# Side-chain changes in a minibinder against a HAD-superfamily hydrolase

A site that mixes exposed aromatic rings, backbone polar groups and charges of both signs requires a binder to cover nonpolar surface while satisfying the polar groups beside it. Here that site belonged to a Eubacteriales HAD-superfamily hydrolase (subfamily IA, variant 1), paired with a 71-residue minibinder. All structures and binding outcomes were predicted computationally, and none was measured.

Target sequence: MDNVKWLFWDIGGTLVNEEKCYIKRITDTVSRQREKQKKYSYDDIYQAMVQASVEYKQPYATALKSLGIEEFEPYPRELEALYDNSIGVLERLHKIYKMGIIANQSLGTSKRLTEYGLIKYFDIILASAEEGLEKPDISFYERALQKSKCNAINAVMIGDRLDNDIYPAKRIGMKTIWIKQGFGGMQIPKSKEYEPDYTIENLDELIELLG

Starting binder: MEEISLEDFMKTPEYKELAQWAARKLLKAKGGDPAEASPLDITVEDLKNYDWTDPPDHDQNIVIAFREAAR

A model of the two together, with the target as the first chain:
């Protein structure tokens, strides 16, 4: 990739592995419905979440609505963990590029990045709750370019969702790398505008692309 | 388990976060610019009626807290 100066990163499903969170959340959902004498299997909920992701929708909330389940189980944030190679890849690329976060996240994002040991890699942190903007809105990406003072052609967006990470970044003229992890990795481009410039299956492939 | 009244929950940054989310979505649905949205334009009734299928998982935990406070 030529002339790249900034890397912008998603958090969930990209740097932070949410798999254990979803396993517990689905399991808890099954258990609560069974207490209400409603029989859903783990796979019923899992497949509804996959379908929601393929439709470019929020997996859990959409799945529950499609199944007629009204109560959310809590998302167990304490089960979040970095992907094995998150730190190693960030440590390598931090020496070459300036880096920023563009994430749909609740308040307290910098504290959580500190707890993961990631805060030191990022010059800019844009979280939706703190900025009052969100993905996939183009305004959120424009703010990232404004704060970085970076032209879109010199920036890369790295994320796991075609709808939230790839599409808006392409629309503003950024380069795009889609990482096929989690429910976002099961998506399929709806049109050419959703096609990433590069697709990877794990973070170590970024060293070959960018290193 | 500590429970919070709706009045007290409305004073929290968590309530403002939910209201801001709803404000952006409702303004966008009317053809407005979501960047111009204000949580101050959102009533409790708007939040009770909002279809919470779009926020991120972390904000879904706040939806749970709001529903408990509003009951």
């Amino acid at each position: 990739m030529d002339n790249v100066k900034w890397l912008f990163w998603d958090i969930g499903g990209t740097l932070v592995n949410e798999e254990k969170c979803y396993i517990k959340r689905i399991t808890d959902t099954v258990s609560r419905q069974r207490e209400k004498q409603k029989k859903y299997s783990y796979d019923d909920i899992y497949q509804a979440m996959v379908q929601a992701s393929v439709e470019y929708k929020q997996p859990y909330a959409t799945a529950l609505k499609s199944l007629g389940i009204e109560e959310f189980e809590p998302y167990p944030r304490e089960l979040e963990a970095l992907y094995d190679n998150s730190i190693g890849v960030l440590e390598r690329l931090h020496k070459i590029y300036k880096m920023g976060i563009i994430a749909n996240q609740s308040l307290g994002t910098s504290k959580r990045l500190t707890e993961y040991g990631l805060i030191k890699y990022f010059d800019i942190i844009l979280a939706s709750a703190e900025e009052g903007l969100e993905k996939p809105d183009i305004s959120f990406y424009e703010r990232a370019l404004q704060k970085s003072k970076c032209n879109a052609i010199n920036a890369v967006m790295i994320g796991d969702r075609l709808d939230n990470d790839i599409y808006p970044a392409k629309r503003i003229g950024m380069k795009t790398i889609w990482i096929k992890q989690g429910f976002g990795g099961m998506q399929i481009p709806k049109s050419k505008e959703y096609e990433p410039d590069y697709t990877i299956e794990n973070l170590d492939e970024l060293i070959e692309l960018l290193g | 388990m500590e429970e919070i009244s709706l009045e007290d929950f409305m004073k929290t940054p968590e309530y403002k976060e939910l209201a801001q989310w709803a404000a952006r979505k409702l303004l966008k649905a009317k053809g407005g610019d979501p960047a111009e949205a204000s949580p101050l334009d959102i009533t409790v009734e708007d939040l009770k009626n909002y279809d919470w299928t779009d926020p991120p998982d972390h904000d879904q935990n706040i939806v749970i807290a709001f529903r408990e406070a509003a009951r």

Each variant was made by mutating the current lead, initially the starting binder.

## Variant 1: p.Asp51Asn, p.Asp54Asn, p.Asn61Ala

Binder Asp51 formed a salt bridge with target Lys65, Asp54 grazed target Gln58, and Asn61 lay against target Pro74 and Tyr75, hydrogen-bonding to the latter's backbone. Predicted affinity decreased sharply. The variant could not be placed reliably, so loss of those polar anchors was only a possible cause.

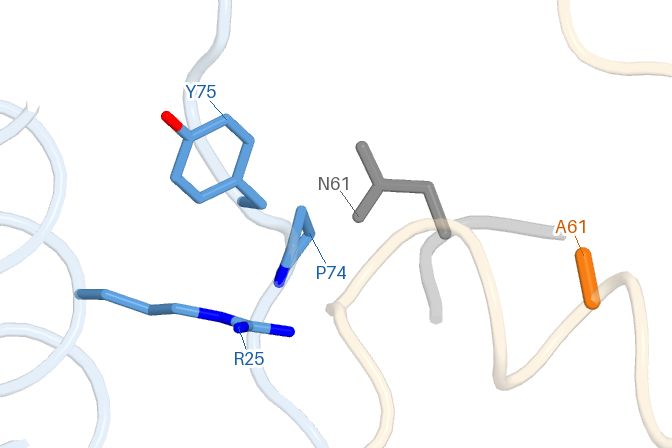
p.Asn61Ala overlaid on the earlier pose near target Pro74 and Tyr75 (old side chain gray, new orange, target residues blue). Throughout, dashed lines are the polar contacts of just the one model drawn; some don't hold up in repeat predictions, and the text doesn't count them.

## Variant 2: p.Gln20His, p.Trp21Phe, p.Pro55Met

Binder Trp21 rested against target Glu134, while Gln20 and Pro55 skimmed target Gly132 and Gln58, respectively. Predicted affinity increased, and this became the current lead. The new side chains made only marginal contact, but binder Asp57 shifted away from target Glu18, giving up its salt bridge with target Arg25. Reduced repulsion may have helped, though no single mutation could be credited.

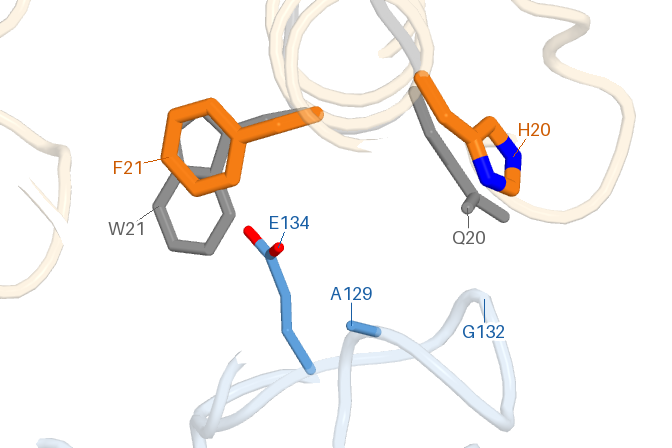
p.Trp21Phe and p.Gln20His beside target Gly132 and Glu134.

## Variant 3: p.Met55Asn, p.Asp57Tyr, p.Gln60Trp

Binder Met55 brushed target Gln58, Asp57 hydrogen-bonded to target Tyr22 and the Tyr60 backbone, and Gln60 engaged target Arg25 and Phe72. By the model, binding became far less likely. Asn55 stayed peripheral, Tyr57 moved to target Gln105, Ser106 and Ala129, and Trp60 met target Ala61 and Phe72. The bulky rings probably disrupted the polar fit.

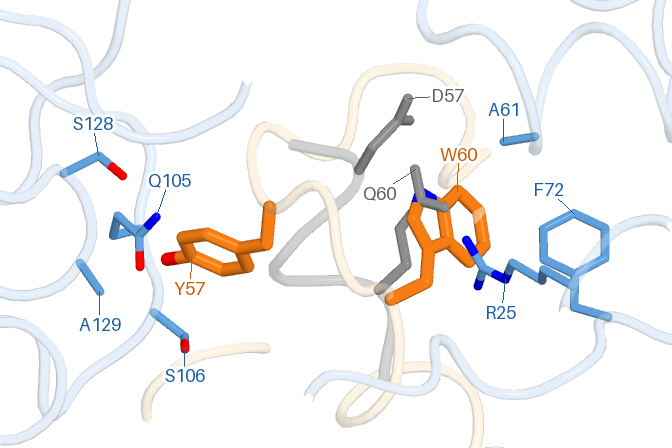
p.Asp57Tyr and p.Gln60Trp near target Arg25, Phe72 and Gln105, with the old binder overlaid on the new pose.

## Variant 4: p.His58Phe, p.Asp59Glu

Binder His58 contacted target Tyr75, Arg77, Asn104 and Gln105, while Asp59 bonded to target Arg77 and Ser106. Predicted affinity was essentially unchanged, and the current lead stayed. Phe58 lay against target Tyr75, Arg77 and Ser106, and Glu59 against Ser106 alone. Ring packing may have offset the lost polar bonds.

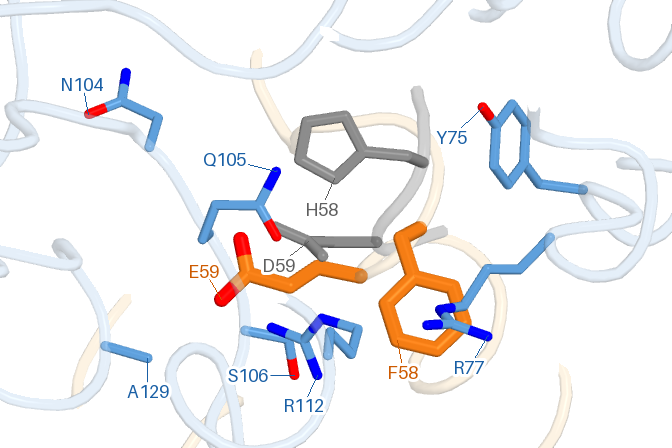
p.His58Phe and p.Asp59Glu among target Tyr75, Arg77 and Ser106.

## Variant 5: p.Thr53Gln, p.Met55Leu, p.Ile64His

Binder Thr53 touched target Ala61, Thr62 and Lys65, Met55 grazed target Gln58, and Ile64 covered target Phe72 and Pro74. Predicted affinity decreased steeply. Gln53 added a hydrogen bond to target Thr62 and Leu55 remained marginal, but His64 made no stable contact, suggesting a costly loss of nonpolar packing.

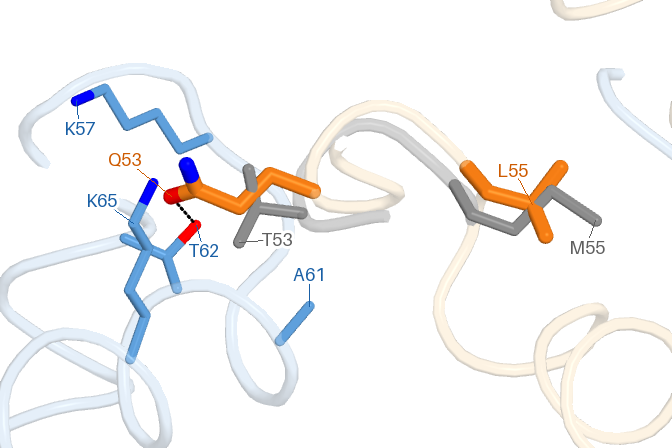
p.Thr53Gln and p.Met55Leu near target Ala61, Thr62 and Lys65.

## Variant 6: p.Glu17Tyr, p.Trp52Phe, p.His58Gly

Binder Glu17 hydrogen-bonded to the target's Leu107 backbone, Trp52 leaned on target Phe72, and His58 sat among target Tyr75, Arg77 and Gln105. The variant was less likely to bind, by the model. Tyr17 retained only target Ala129, Phe52 left target Phe72, and Gly58 kept just its backbone bond to target Arg77. Any of these losses could have contributed.

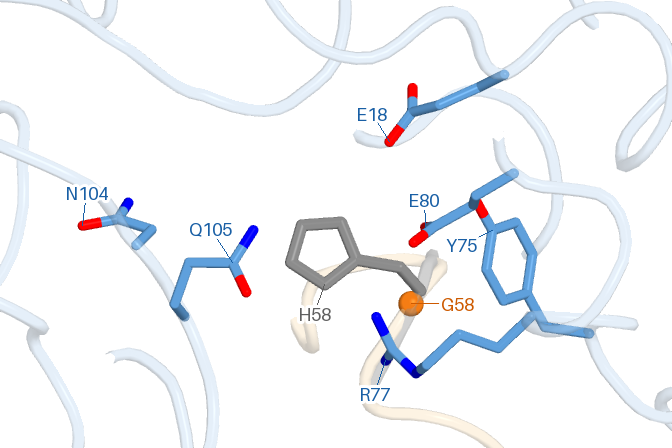
p.His58Gly beside target Tyr75, Arg77 and Gln105.

## Variant 7: p.Lys30Asn, p.His58Tyr, p.Gln60Met

Binder Lys30 had no stable partner, whereas His58 hydrogen-bonded to target Gln105 and Gln60 to target Arg25. A large decrease in predicted affinity followed. Asn30 stayed unengaged, and Tyr58 and Met60 kept much of the packing without those bonds. These modest changes did not explain so large a decrease.

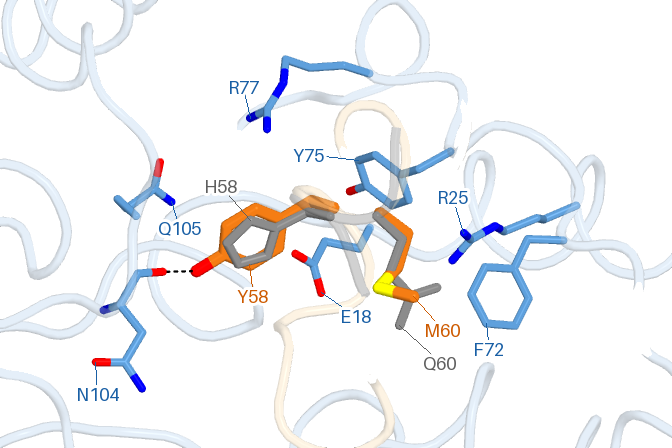
p.His58Tyr and p.Gln60Met with target Arg25, Phe72 and Gln105.

## Variant 8: p.Phe21Ile, p.Ile64Phe

Binder Phe21 skimmed target Glu134, and Ile64 spanned target Phe72 and Pro74. The model rated binding much less likely. Ile21 lost contact, and Phe64 reached only Pro74. A flat ring perhaps fitted this patch less well than a branched chain, although the mutations were not separated.

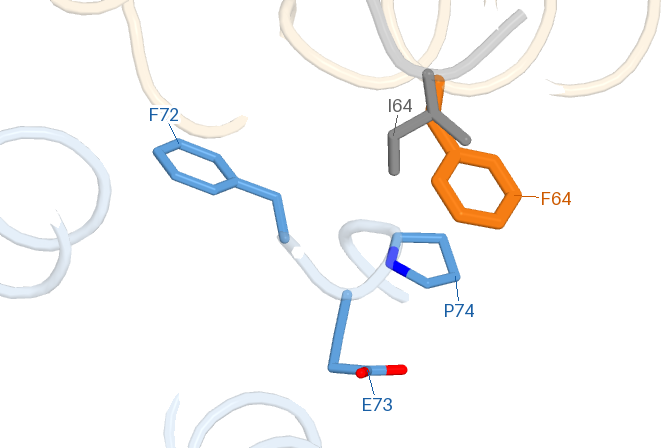
p.Ile64Phe near target Phe72 and Pro74.

## Variant 9: p.Gln60Asp, p.Asn61Glu, p.Ile64Leu

Binder Gln60 bonded to target Arg25 and Asn61 to the target's Tyr75 backbone, while Ile64 covered target Phe72 and Pro74. Predicted affinity decreased greatly. No dependable binding geometry emerged, but added charges beside a largely nonpolar patch may have been unfavorable.

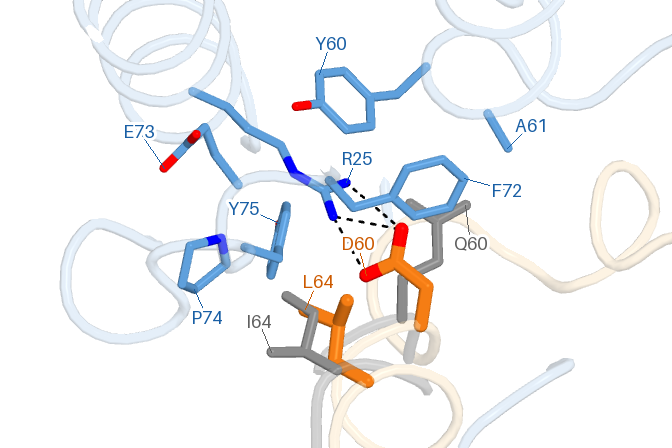
p.Gln60Asp and p.Ile64Leu with target Arg25, Phe72 and Pro74.

## Variant 10: p.Asp57Met, p.Val63Tyr, p.Ile64His

Binder Asp57 hydrogen-bonded to target Tyr22 and nearby residues, while Val63 and Ile64 shared target Phe72. Binding was far less likely, by the model. Tyr63 and His64 preserved their packing, and His64 bonded to the Phe72 backbone. Met57 touched target Tyr22 and Tyr75 without hydrogen bonds, a plausible source of the decrease.

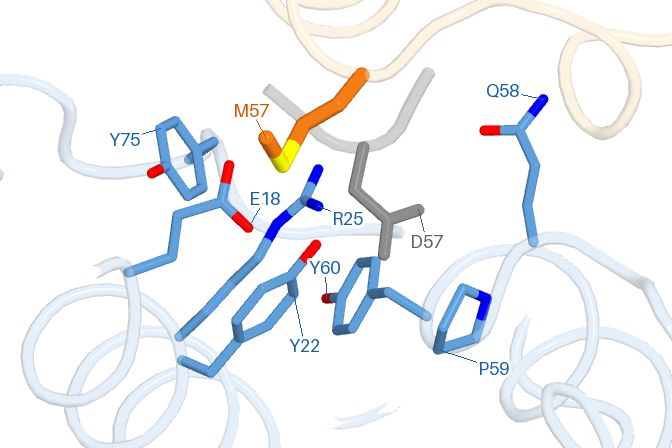
p.Asp57Met among target Tyr22, Arg25 and Tyr75.

## Variant 11: p.Lys25Gln, p.Asp59Ser

Binder Lys25 and Asp59 formed salt bridges with target Glu134 and Arg77, respectively. Predicted affinity increased, making this the current lead. Gln25 hydrogen-bonded to target Glu134 and Ser59 to target Ser106, and those partners also gained bonds from binder Lys28 and Glu17, respectively. Together, the neutral side chains may have let other residues engage more fully.

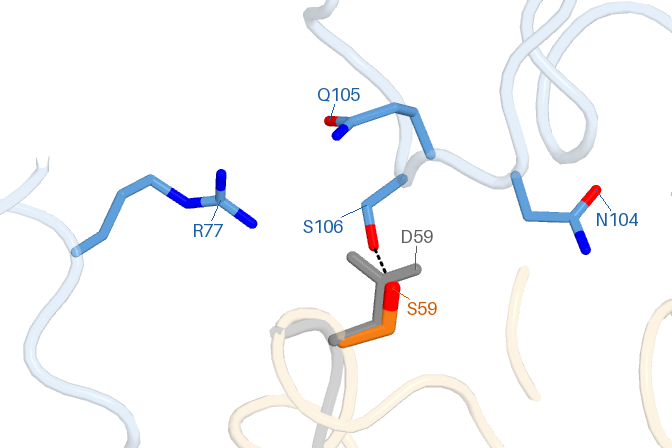
p.Asp59Ser beside target Arg77 and Ser106.

## Variant 12: p.Pro13Asn, p.Gln25Asn

Binder Pro13 brushed target Leu107, and Gln25 hydrogen-bonded to target Glu134. Predicted affinity decreased. Both asparagines preserved these contacts, leaving the cause unclear, although binder Arg24 lost its packing against target Glu134.

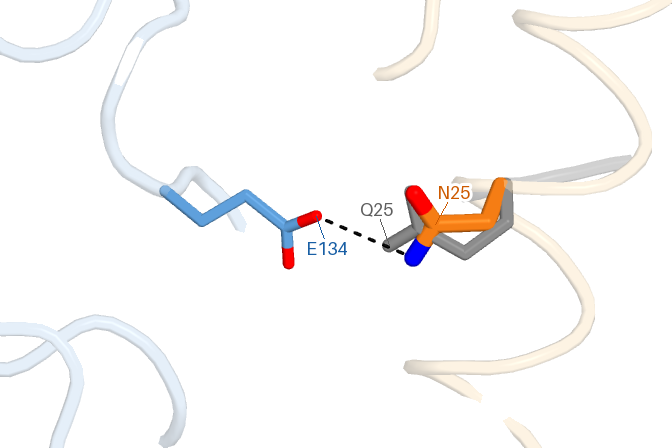
p.Gln25Asn next to target Glu134.

## Variant 13: p.Leu26Arg, p.Gln60Leu

Binder Leu26 lacked a stable partner, while Gln60 bonded to target Arg25 and touched target Phe72. Predicted affinity held about level, and neither mutation was kept. Arg26 remained unengaged, and Leu60 settled against target Ala61 and Phe72, suggesting that the Arg25 bond was dispensable here.

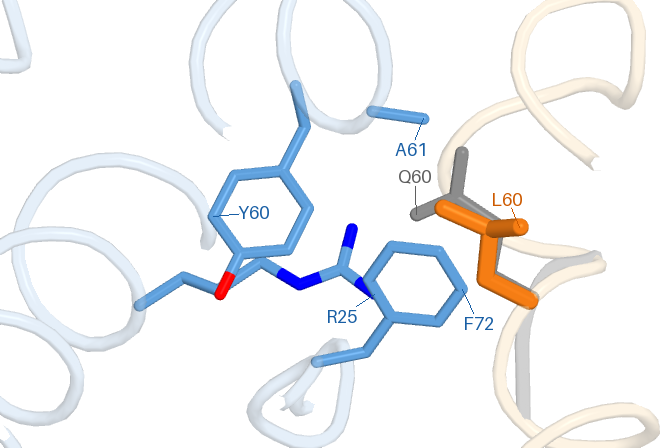
p.Gln60Leu near target Arg25, Ala61 and Phe72.

## Variant 14: p.His20Thr, p.Phe21Arg, p.Arg24Asn

Binder His20 and Phe21 grazed target Gly132 and Glu134, respectively, while Arg24 touched both and formed a salt bridge with Glu134. Predicted affinity decreased sharply. Arg21 took over the bridge, but Thr20 and Asn24 disengaged, and binder Gln25 and Lys28 lost their bonds to Glu134. The placement of the positive charge apparently mattered.

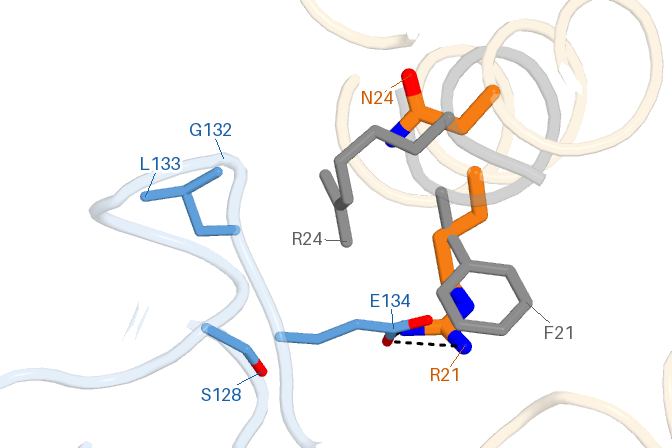
p.Arg24Asn and p.Phe21Arg beside target Gly132 and Glu134.

## Variant 15: p.Asp51Asn, p.Asp57Glu

Binder Asp51 paired with target Lys65, and Asp57 bonded to target Tyr22 and the target's Tyr60 and Ala61 backbone. The variant was much less likely to bind, by the model. Both new residues made only glancing contact, so the lost charge, the longer side chain or both were probably responsible.

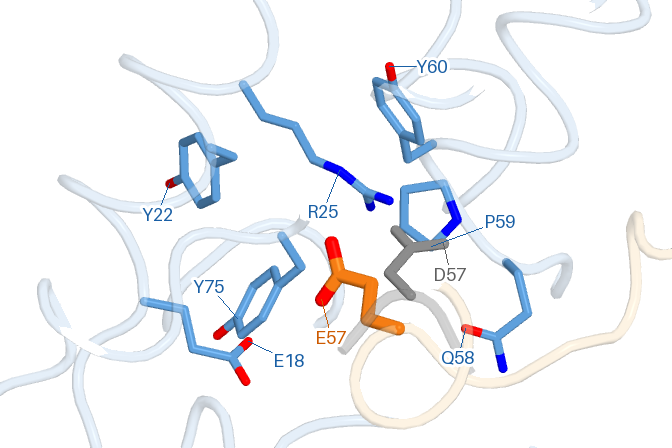
p.Asp57Glu among target Tyr22, Arg25 and Tyr60.

## Variant 16: p.Glu17His, p.Pro56Leu, p.His58Asp

Binder Glu17 bonded to target Ser106 and Leu107, Pro56 skimmed target Gln58 and Asn104, and His58 lay against target Tyr75 and Gln105. Predicted affinity decreased. His17 kept only target Ala129, Leu56 met target Asn104, and Asp58 formed salt bridges with target Arg77 and Arg112 but approached target Glu80. Repulsion and lost hydrogen bonds at binder positions 17 and 57 may have outweighed the gains.

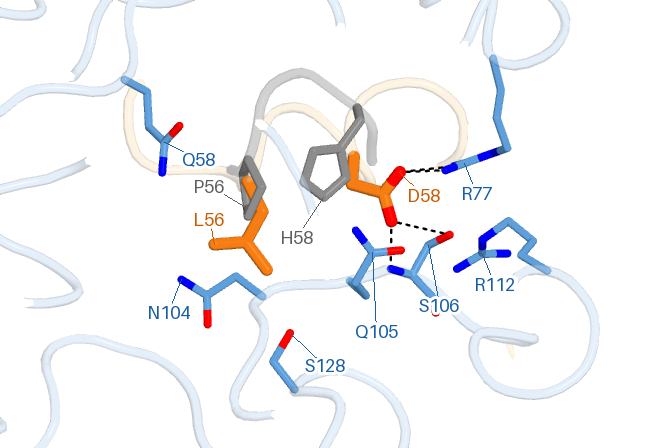
p.His58Asp and p.Pro56Leu with target Arg77, Asn104 and Arg112.

## The final design and what the predictions favored

Variant 11 was best overall, with a large increase in predicted affinity over the start and a confidently modelled interface. It carried p.Gln20His, p.Trp21Phe, p.Lys25Gln, p.Pro55Met and p.Asp59Ser.

Final binder: MEEISLEDFMKTPEYKELAHFAARQLLKAKGGDPAEASPLDITVEDLKNYDWTDMPDHSQNIVIAFREAAR

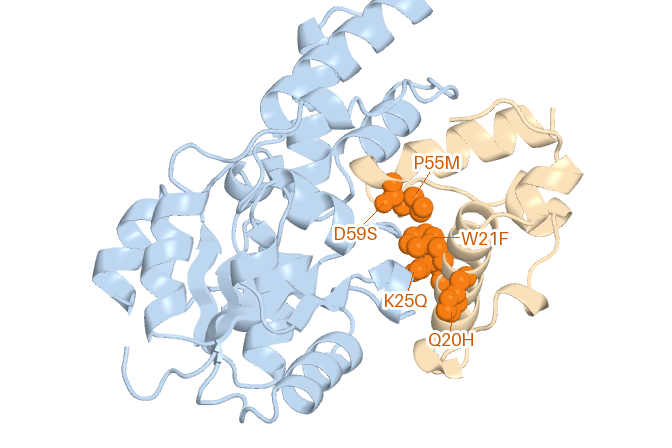
The final complex, with the target pale blue, the binder pale orange and side chains differing from the start as orange spheres.

The predictions favored a short carboxylate at binder position 57, hydrogen-bonded to target Tyr22 and nearby backbone, and isoleucine at 64, covering the target's Phe72–Pro74 patch alongside binder Trp52 and Val63. Every variant that replaced Asp57 or Ile64 fared far worse, though always with other mutations present.

Around this core, the favored binder placed Glu17 at target Ser106 and Leu107, Asp51 at target Lys65, Asn61 at the target's Tyr75 backbone, and Arg24 and Lys28 at the target's acidic Glu134–Asp137 stretch. Neutral polar glutamine and serine suited binder positions 25 and 59 in combination. Histidine or phenylalanine was accommodated at 58, and glutamine or leucine at 60.

The predictions argued against lengthening binder residue 57, putting rings at 64, shifting the arginine from 24 to 21, or gaining salt bridges at the expense of existing hydrogen bonds to the target's backbone.